# An antibody Fv against a Thomasclavelia DNA-packaging protein

## The starting design

The starting design was an antibody Fv modelled against a DNA-packaging protein from Thomasclavelia, or possibly one domain of it. All structures and outcomes here were predicted, and none rests on a binding measurement.

Target sequence: MDQKNKSFYLEKIKILLDIDDTDIYDSKIEILLSGAINTLKKAGIPEIEKDSELATNYAICLALETSKLMDMDFNSDILQRLYITSVVTLRTEFTDEK

Starting design: VH: EVQLVESGGGLVKPGGSLKLSCTASGFTFSKYWMSWVRQTPEKRLEWVAFISKDGSEKYYPDTVKGRFTISRDNAENTLYLQMSSLKSEDTAIYYCARLFDRIIKYWGLGTTLTVSS VL: DIQMTQSPSSLSASLGGRVTITCKASQDVYMDLAWYQHKPGKGPRLLIHYAALLKPGIPSRFSGSGSGRDYSFSISNLEPEDVATYYCLQDYDGWSFGAGTKLELK

Predicted complex (target, then binder):
């Protein structure tokens, strides 16, 4: 993932996890982002560009996967529901193409 | 605590000029895009300007382009809106807004501009 | 440019009741939609972003849903402090605000 996509998704992850008021997690999120991307690839979701119509759905998936890797209590029932919907949307878009 | 305090509003004649200020506190000002958004007397919200973190990128809708200039002073934690060639349509409450990923998470209290003869 | 059609323009409801406000976009906005509350003499307040995600500290009686072009915002168990004007905002392509919905209590 190139630097422009990393910066775009870093910002979205931060606001989805309500940590946009600080940069203390930025380096940790950037390191963990590769793990989150690979987890989603194994689930049939490829890397998605920042200008894609699906960028927000992908960001929701990255935020939840990153939060798991950070071992932090980012408990939001709504974020988990958005994650499930986003996973279904993304897998439908790419399963039919392959 | 995030605070955004606008000032500089007032009564101005058509064709006049006015400069609005917004003083920011409770966060690192230079790390955020900022915006001006206005509420018309009809209670419509309208985007007025965006400015990047370092002030190098500025964006305006056609309705104000060429007449309004957004700027910032990161050393003084202050956002500005220089307005010229004011029209009655510019009558509004002007809000300072802090952006993150295009989302307005924090708004100021607003400052009122009235343009009338 | 994306146009947001917000309905209704005003509504009146009883304490403890439920209201629903809708925004329809002229094209898909892919859940890049937020809801704001505005009271006179105060700045607008973010309630919901990404169509359904409550900002921390916002009561759970506020809710949002929708996808594509069609989005809804609801308030249940209405309280006196809910008297306000509510706006949607899409940020998928530029910014477009809905025209607002003024909520009053009967």
């Amino acid at each position: 993932m190139d630097q422009k996509n990393k910066s775009f998704y870093l910002e979205k992850i931060k606001i989805l996890l309500d940590i946009d008021d600080t940069d203390i997690y930025d380096s940790k999120i950037e390191i963990l982002l590769s793990g989150a991307i690979n987890t989603l690839k194994k689930a049939g979701i490829p890397e998605i560009e920042k200008d894609s119509e699906l960028a927000t759905n992908y960001a929701i998936c990255l935020a939840l996967e990153t939060s798991k890797l950070m071992d932090m209590d980012f408990n939001s029932d709504i974020l988990q529901r958005l994650y499930i919907t986003s996973v279904v949307t993304l897998r439908t878009e790419f399963t039919d193409e392959k | 605590e995030v605070q955004l305090v606008e000032s500089g509003g007032g009564l101005v004649k058509p064709g006049g000029s006015l400069k609005l200020s917004c003083t920011a506190s409770g966060f690192t000002f230079s790390k955020y895009w900022m915006s001006w958004v206005r509420q018309t007397p009809e209670k419509r919200l309208e985007w007025v300007a965006f400015i990047s973190k370092d002030g190098s990128e500025k964006y305006y809708p056609d309705t104000v382009k060429g007449r309004f200039t957004i700027s910032r002073d990161n050393a003084e934690n202050t956002l500005y809106l220089q307005m010229s060639s004011l029209k009655s349509e510019d009558t509004a409450i002007y809000y300072c807004a802090r952006l993150f990923d295009r989302i307005i998470k924090y708004w100021g209290l607003g400052t009122t501009l009235t343009v009338s003869s | 440019d994306i146009q947001m059609t917000q309905s209704p323009s005003s509504l009146s409801a009883s304490l403890g009741g439920r209201v629903t406000i809708t925004c329809k976009a002229s094209q898909d906005v892919y859940m890049d939609l937020a809801w704001y509350q505005h009271k006179p003499g105060k700045g607008p307040r973010l309630l919901i972003h990404y169509a359904a995600l409550l900002k921390p500290g916002i009561p759970s009686r506020f809710s949002g849903s929708g996808s594509g072009r069609d989005y809804s915002f609801s308030i249940s168990n209405l309280e006196p402090e809910d008297v306000a004007t509510y706006y949607c905002l899409q940020d998928y392509d530029g910014w477009s605000f809905g025209a607002g919905t003024k909520l009053e209590l009967k």

Numbering is sequential along each chain. Binder residues carry the prefix VH or VL, and all others belong to the target.

The heavy chain faced an acidic loop, where VH Lys105 formed salt bridges with Asp18 and Asp20, VH Arg98 with Asp20 and Asp21, and VH Lys31 with Asp23. On the adjoining helix, VH Phe100 lay against Glu11, Lys14 and Ile15, while VH Lys53 paired with Glu11 and VH Asp101 with Lys12. The light chain covered a hydrophobic patch comprising Ile15, Leu16, Ile78, Leu79 and Leu82, and hydrogen-bonded to Glu53 and Thr56.

Each round was compared with the reference, the best design up to that point.

## The light-chain loops

Round 1 introduced VL Y30H, and the modelled interface improved. The tyrosine had rested against Glu53 and hydrogen-bonded to it; the histidine kept only the packing, while VH Lys31 settled against Asp23. The smaller ring may have fitted this loop better, although the contacts offered no clear reason. This design became the reference.

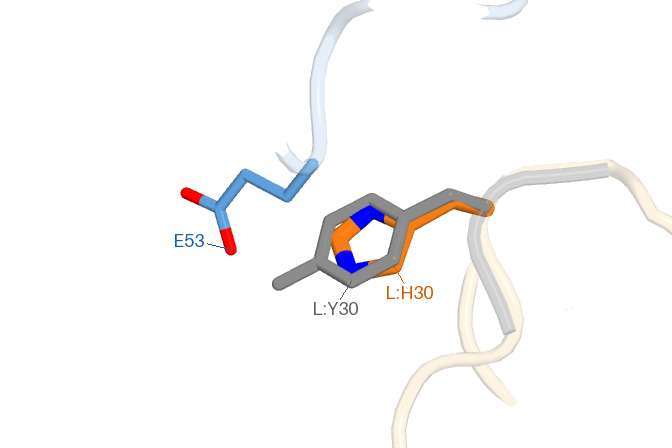
VL Y30H beside Glu53, with the old side chain gray, the new one orange and target residues blue. Throughout, dashed lines are the polar contacts of just the one model drawn; the description keeps to bonds found in a majority of the models.

With VL D32E and VL Y50F in round 2, the modelled interface improved. VL Glu32 retained the hydrogen bond to Thr56 and added a salt bridge to Lys12, plausibly through its longer reach. VL Phe50 kept the tyrosine's contacts with Ile15, Leu16 and Thr56 and also met Lys12, so the hydroxyl appeared dispensable. Both substitutions were carried forward, their separate effects unknown.

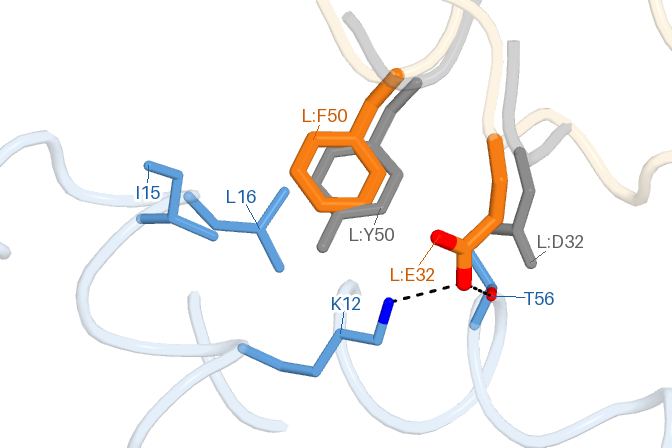
VL Y50F and VL D32E with Lys12, Ile15, Leu16 and Thr56.

Round 3 tested VL P56K alone, and the modelled interface deteriorated. The lysine lay against Asp18, as the proline had, but formed no salt bridge despite the opposite charges. The contacts did not explain the decline, and the proline stayed.

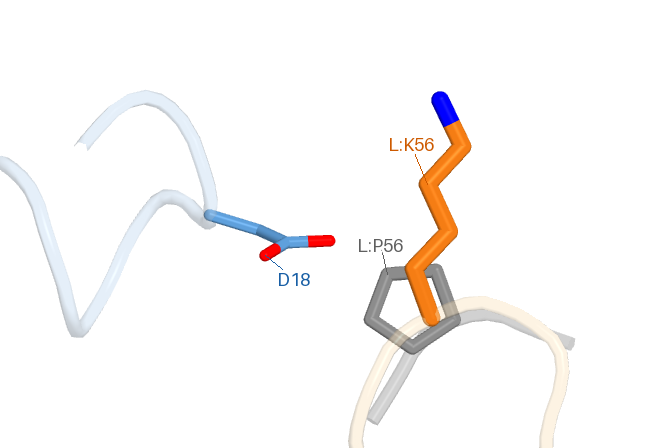
VL P56K next to Asp18.

## Around Lys12 and Glu53

Round 4 combined VH D101G, VL E32F and VL Y92W, and the modelled interface deteriorated sharply. The variant could not be placed reliably on the target. It lacked both carboxylates that had paired with Lys12, a likely cost, though the enlarged ring at VL 92, formerly just grazing Glu53, may also have mattered. The set was discarded.

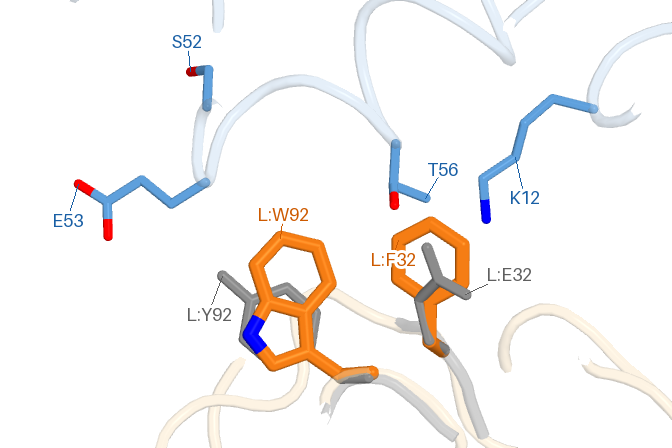
VL E32F and VL Y92W overlaid on the reference pose, with Lys12, Glu53 and Thr56.

In round 5, VL H30Q and VL E32T caused a large deterioration of the modelled interface. VL Gln30 still touched Glu53 but lacked the backbone hydrogen bond that the histidine made in this reference. VL Thr32, short and neutral, stayed against Thr56 but lost both the hydrogen bond to it and the salt bridge to Lys12. Packing alone seemed a poor replacement for these polar contacts, and neither substitution was kept.

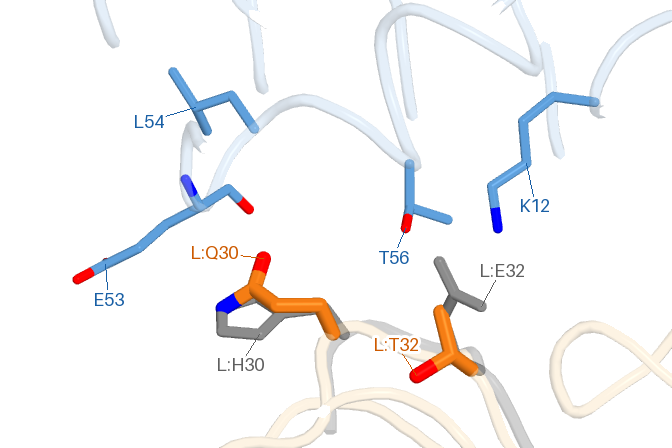
VL H30Q and VL E32T with Lys12, Glu53 and Thr56.

## The acidic loop and adjoining helix

Round 6 brought together VH K31H, VH F100L and VL H49F; the modelled interface deteriorated severely. No dependable pose emerged. The substitutions removed the lysine paired with Asp23, shrank the side chain spanning Glu11, Lys14, Ile15 and Asp20, and enlarged a framework residue touching Ile15. Any of these could have been responsible, and all were dropped.

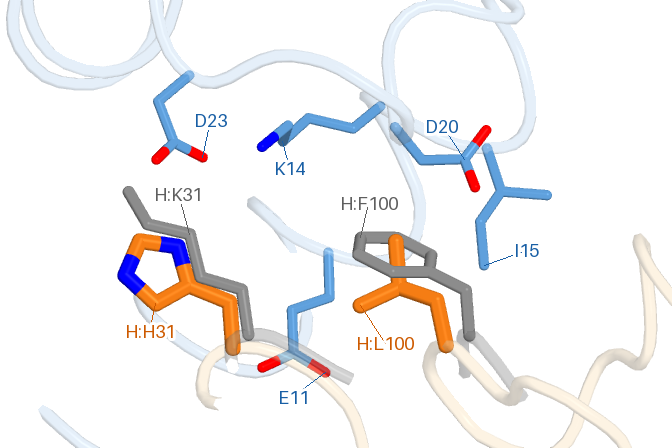
VH F100L and VH K31H with Glu11, Lys14, Ile15, Asp20 and Asp23.

After VH Y32I and VH K105Q in round 7, the modelled interface deteriorated steeply. The binder's position became uncertain. An isoleucine side chain cannot reproduce the tyrosine's hydrogen bond to the Asp20 backbone, and neutral glutamine cannot form salt bridges with Asp18 and Asp20, so the hold on this loop probably suffered. The reference stood.

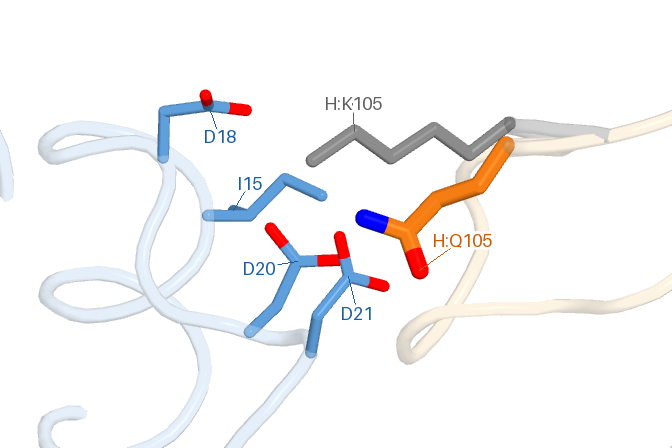
VH K105Q superimposed on the reference pose, with Asp18, Asp20 and Asp21.

Round 8 comprised VH D101Y, VH K105S and VL L53P, and the modelled interface deteriorated greatly. The prediction settled on no trustworthy arrangement. Charges facing Lys12 and the acidic loop were gone, and a backbone-constraining proline replaced the leucine covering Leu16, Ile78 and Leu79. With several regions altered at once, the cause could not be assigned, and nothing was retained.

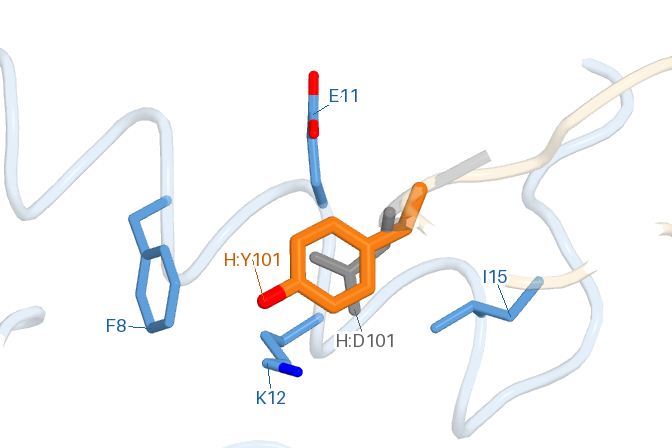
VH D101Y laid onto the reference pose, with Phe8, Glu11, Lys12 and Ile15.

In round 9, VH Y32F and VH R102H made the modelled interface deteriorate. Without a hydroxyl, VH Phe32 lost the hydrogen bond to the Asp20 backbone and only brushed Asp20 and Asp21. VH His102 removed a positive charge near Lys12 but made no lasting contact. Any relief of repulsion apparently failed to offset the losses, and the pair was rejected.

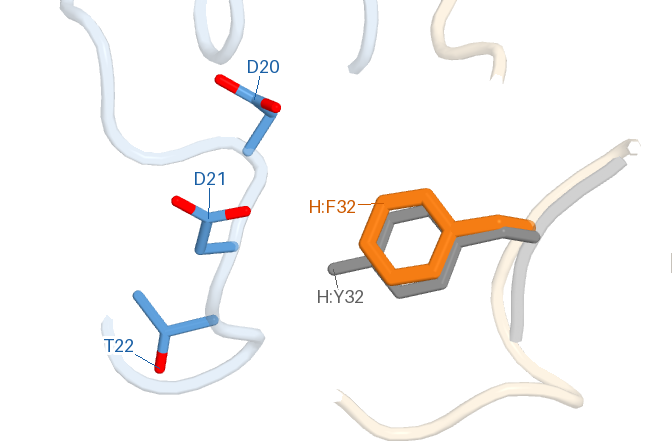
VH Y32F beside Asp20, Asp21 and Thr22.

Round 10 isolated VH K105Q, under which the modelled interface deteriorated drastically. This substitution alone left the pose unreliable, suggesting that this reference depended on the lysine's salt bridges to Asp18 and Asp20. The lysine was retained.

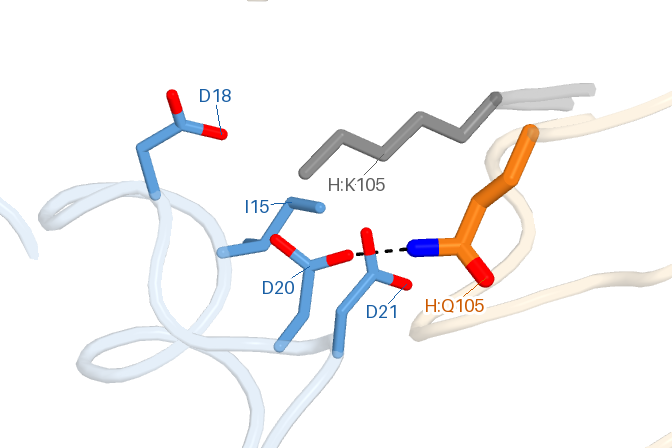
VH K105Q with Ile15, Asp18, Asp20 and Asp21.

## The hydrophobic patch and its rim

Round 11 applied VH F100K, VL L53D and VL L54D, and a major deterioration of the modelled interface followed. No credible pose was obtained. Charged groups had replaced the ring over Ile15 and the leucines against Leu16, Ile78 and Leu79. Burying charge on a nonpolar surface costs hydration, which probably contributed. None was adopted.

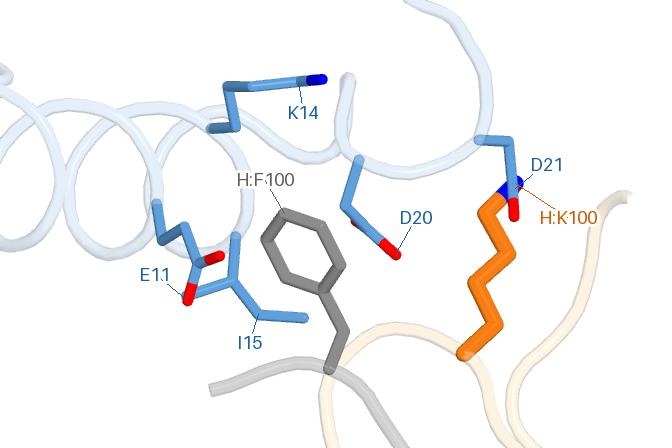
VH F100K overlaid on the reference pose, with Glu11, Lys14, Ile15 and Asp20.

With VH L99V and VL M31I in round 12, the modelled interface improved. The methionine had only skimmed Asn57, Ile60, Leu82 and Ser86, whereas the more rigid, branched isoleucine sat against Thr56. VH 99 had no persistent target contact before or after. Elsewhere, VH Lys105 gained a salt bridge to Asp21, and VL Phe50 lost touch with Lys12. Both substitutions entered the reference, with neither individually credited.

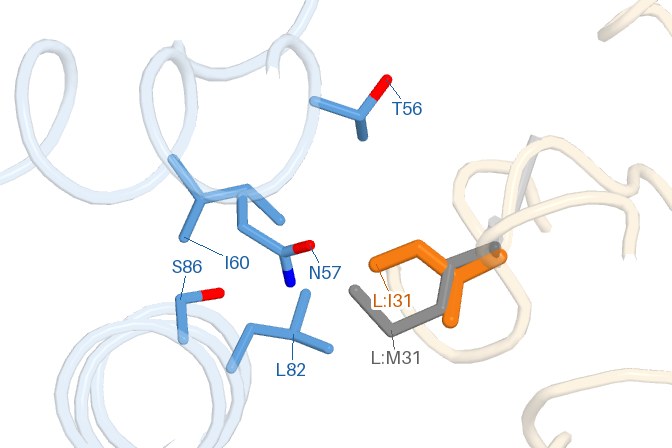
VL M31I with Thr56, Asn57, Ile60, Leu82 and Ser86.

Round 13 joined VH W33D, VL P56K and VL D91N, and the modelled interface improved. VL Lys56 remained against Asp18 and now hydrogen-bonded to it through the binder backbone, plausibly using the amide hydrogen that proline lacks. Neither VH 33 nor VL 91 engaged the target steadily in either form. Since VL P56K alone had been unfavorable in round 3, the gain may have depended on its companions or the updated reference. All three were carried forward.

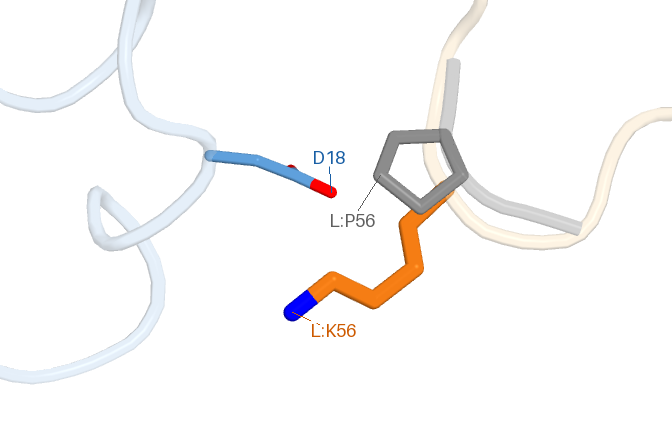
VL P56K with Asp18.

In round 14, with VH F100Y, VL I31A and VL L53I, the modelled interface deteriorated substantially. VH Tyr100 lost the contact with Lys14, and the small VL Ala31 no longer reached Thr56. VL Ile53 touched Leu82 in place of Leu16, Ile78 and Leu79. These losses suggested that shape mattered as well as hydrophobicity, and the reference was unchanged.

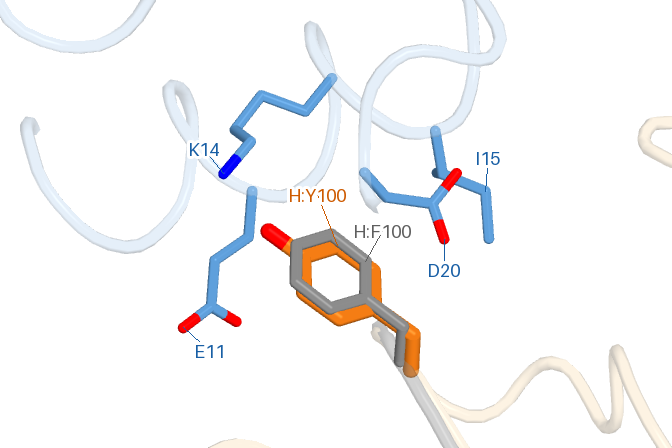
VH F100Y with Glu11, Lys14, Ile15 and Asp20.

## CDR-H3 and neighboring light-chain residues

Round 15 paired VH K105Q with VL W95Y, and the modelled interface was essentially unchanged. The glutamine exchanged salt bridges with Asp18, Asp20 and Asp21 for a hydrogen bond to Asp20, and VH Tyr106 lost its hydrogen bond to Asp21. VL 95 stayed clear of the target, while VL Tyr92 came against Glu53. The contrast with round 10 suggested that the intervening substitutions, or VL W95Y, made the lysine less necessary. The variant was not adopted.

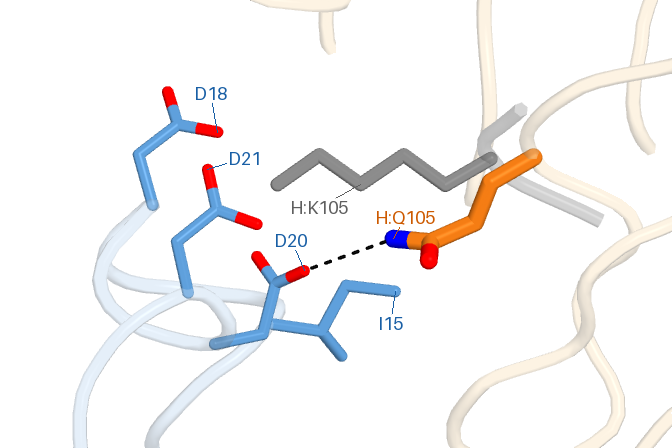
VH K105Q among Ile15, Asp18, Asp20 and Asp21.

Under VH Y106R and VL H49Y in round 16, the modelled interface deteriorated. VL Tyr49 added a hydrogen bond to the Ile15 backbone, but VH Arg106 lost the tyrosine's bond and packing with Asp21. The salt bridges from VH Arg98 to Asp20 and from VH Lys105 to Asp21 also disappeared. Disruption of this network probably outweighed the new bond, and both substitutions were set aside.

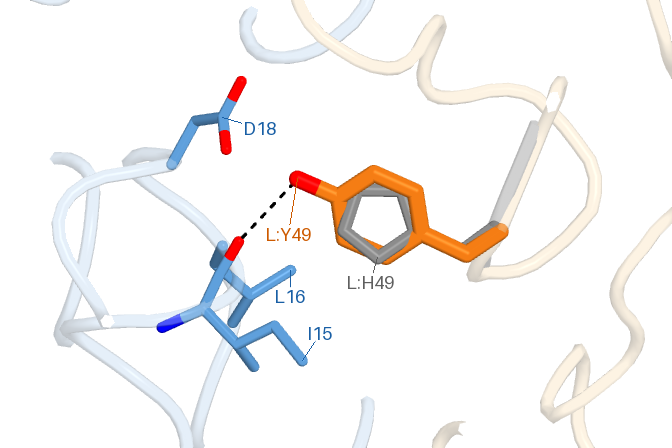
VL H49Y with Ile15, Leu16 and Asp18.

Round 17 tested VH D101Y with VL E32D, and the modelled interface deteriorated markedly. VH Tyr101 reached Phe8 and hydrogen-bonded to Lys12, but gave up the aspartate's salt bridge to Lys12 and contact with Ile15. VL Asp32 preserved the glutamate's interactions with Lys12 and Thr56. The VH substitution was therefore the likelier cause, even though it removed a like charge near Glu11. Neither was kept.

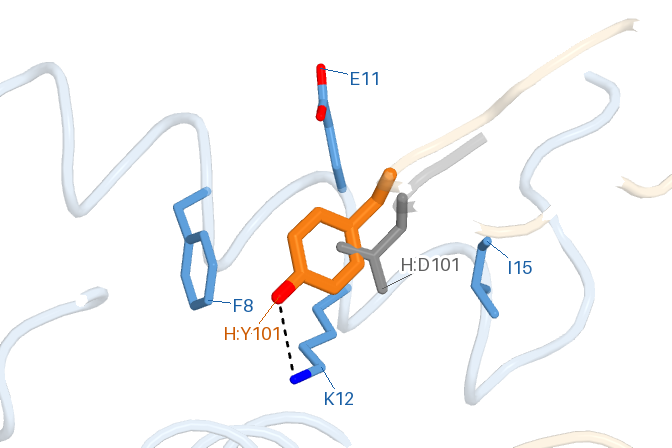
VH D101Y with Phe8, Glu11, Lys12 and Ile15.

## The final design

The best design overall came from round 13. It carried VH W33D and L99V together with VL Y30H, M31I, D32E, Y50F, P56K and D91N. Its modelled interface was greatly improved over the start and was predicted with confidence.

Final design: VH: EVQLVESGGGLVKPGGSLKLSCTASGFTFSKYDMSWVRQTPEKRLEWVAFISKDGSEKYYPDTVKGRFTISRDNAENTLYLQMSSLKSEDTAIYYCARVFDRIIKYWGLGTTLTVSS VL: DIQMTQSPSSLSASLGGRVTITCKASQDVHIELAWYQHKPGKGPRLLIHFAALLKKGIPSRFSGSGSGRDYSFSISNLEPEDVATYYCLQNYDGWSFGAGTKLELK

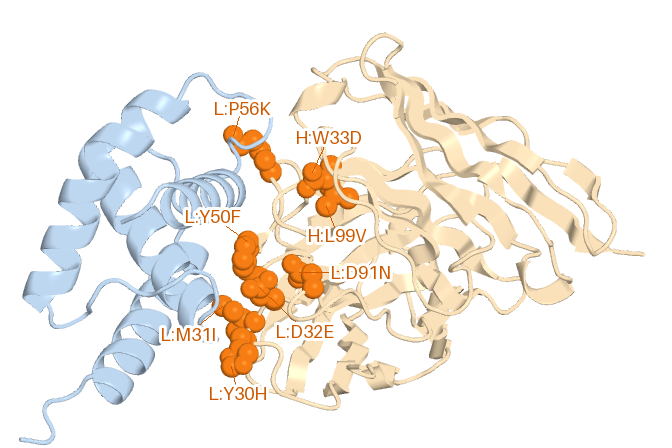
The final complex, with the target pale blue, the binder pale orange and side chains differing from the start as orange spheres.

## What the target wants from a binder

At the acidic loop, the predictions favored basic side chains at VH 31, 98 and 105, supported by hydrogen-bonding tyrosines at VH 32 and 106. The need for VH Lys105 depended on the surrounding sequence, and an added lysine or arginine nearby did not guarantee a salt bridge. At Lys12, they favored acidic partners at VH 101 and VL 32, with glutamate at VL 32 also engaging Thr56.

Over the hydrophobic patch, the preferred set was VH Phe100, VL Phe50 and VL Leu53, flanked by VL Ile31 at Thr56 and VL His30 at Glu53. Of these, only the histidine was tested in isolation, so the other preferences remained inferences from combined substitutions. The predictions argued against stripping the acidic partners from Lys12, removing the hydrogen bonds to the acidic loop, and placing charged or differently shaped side chains on the hydrophobic patch.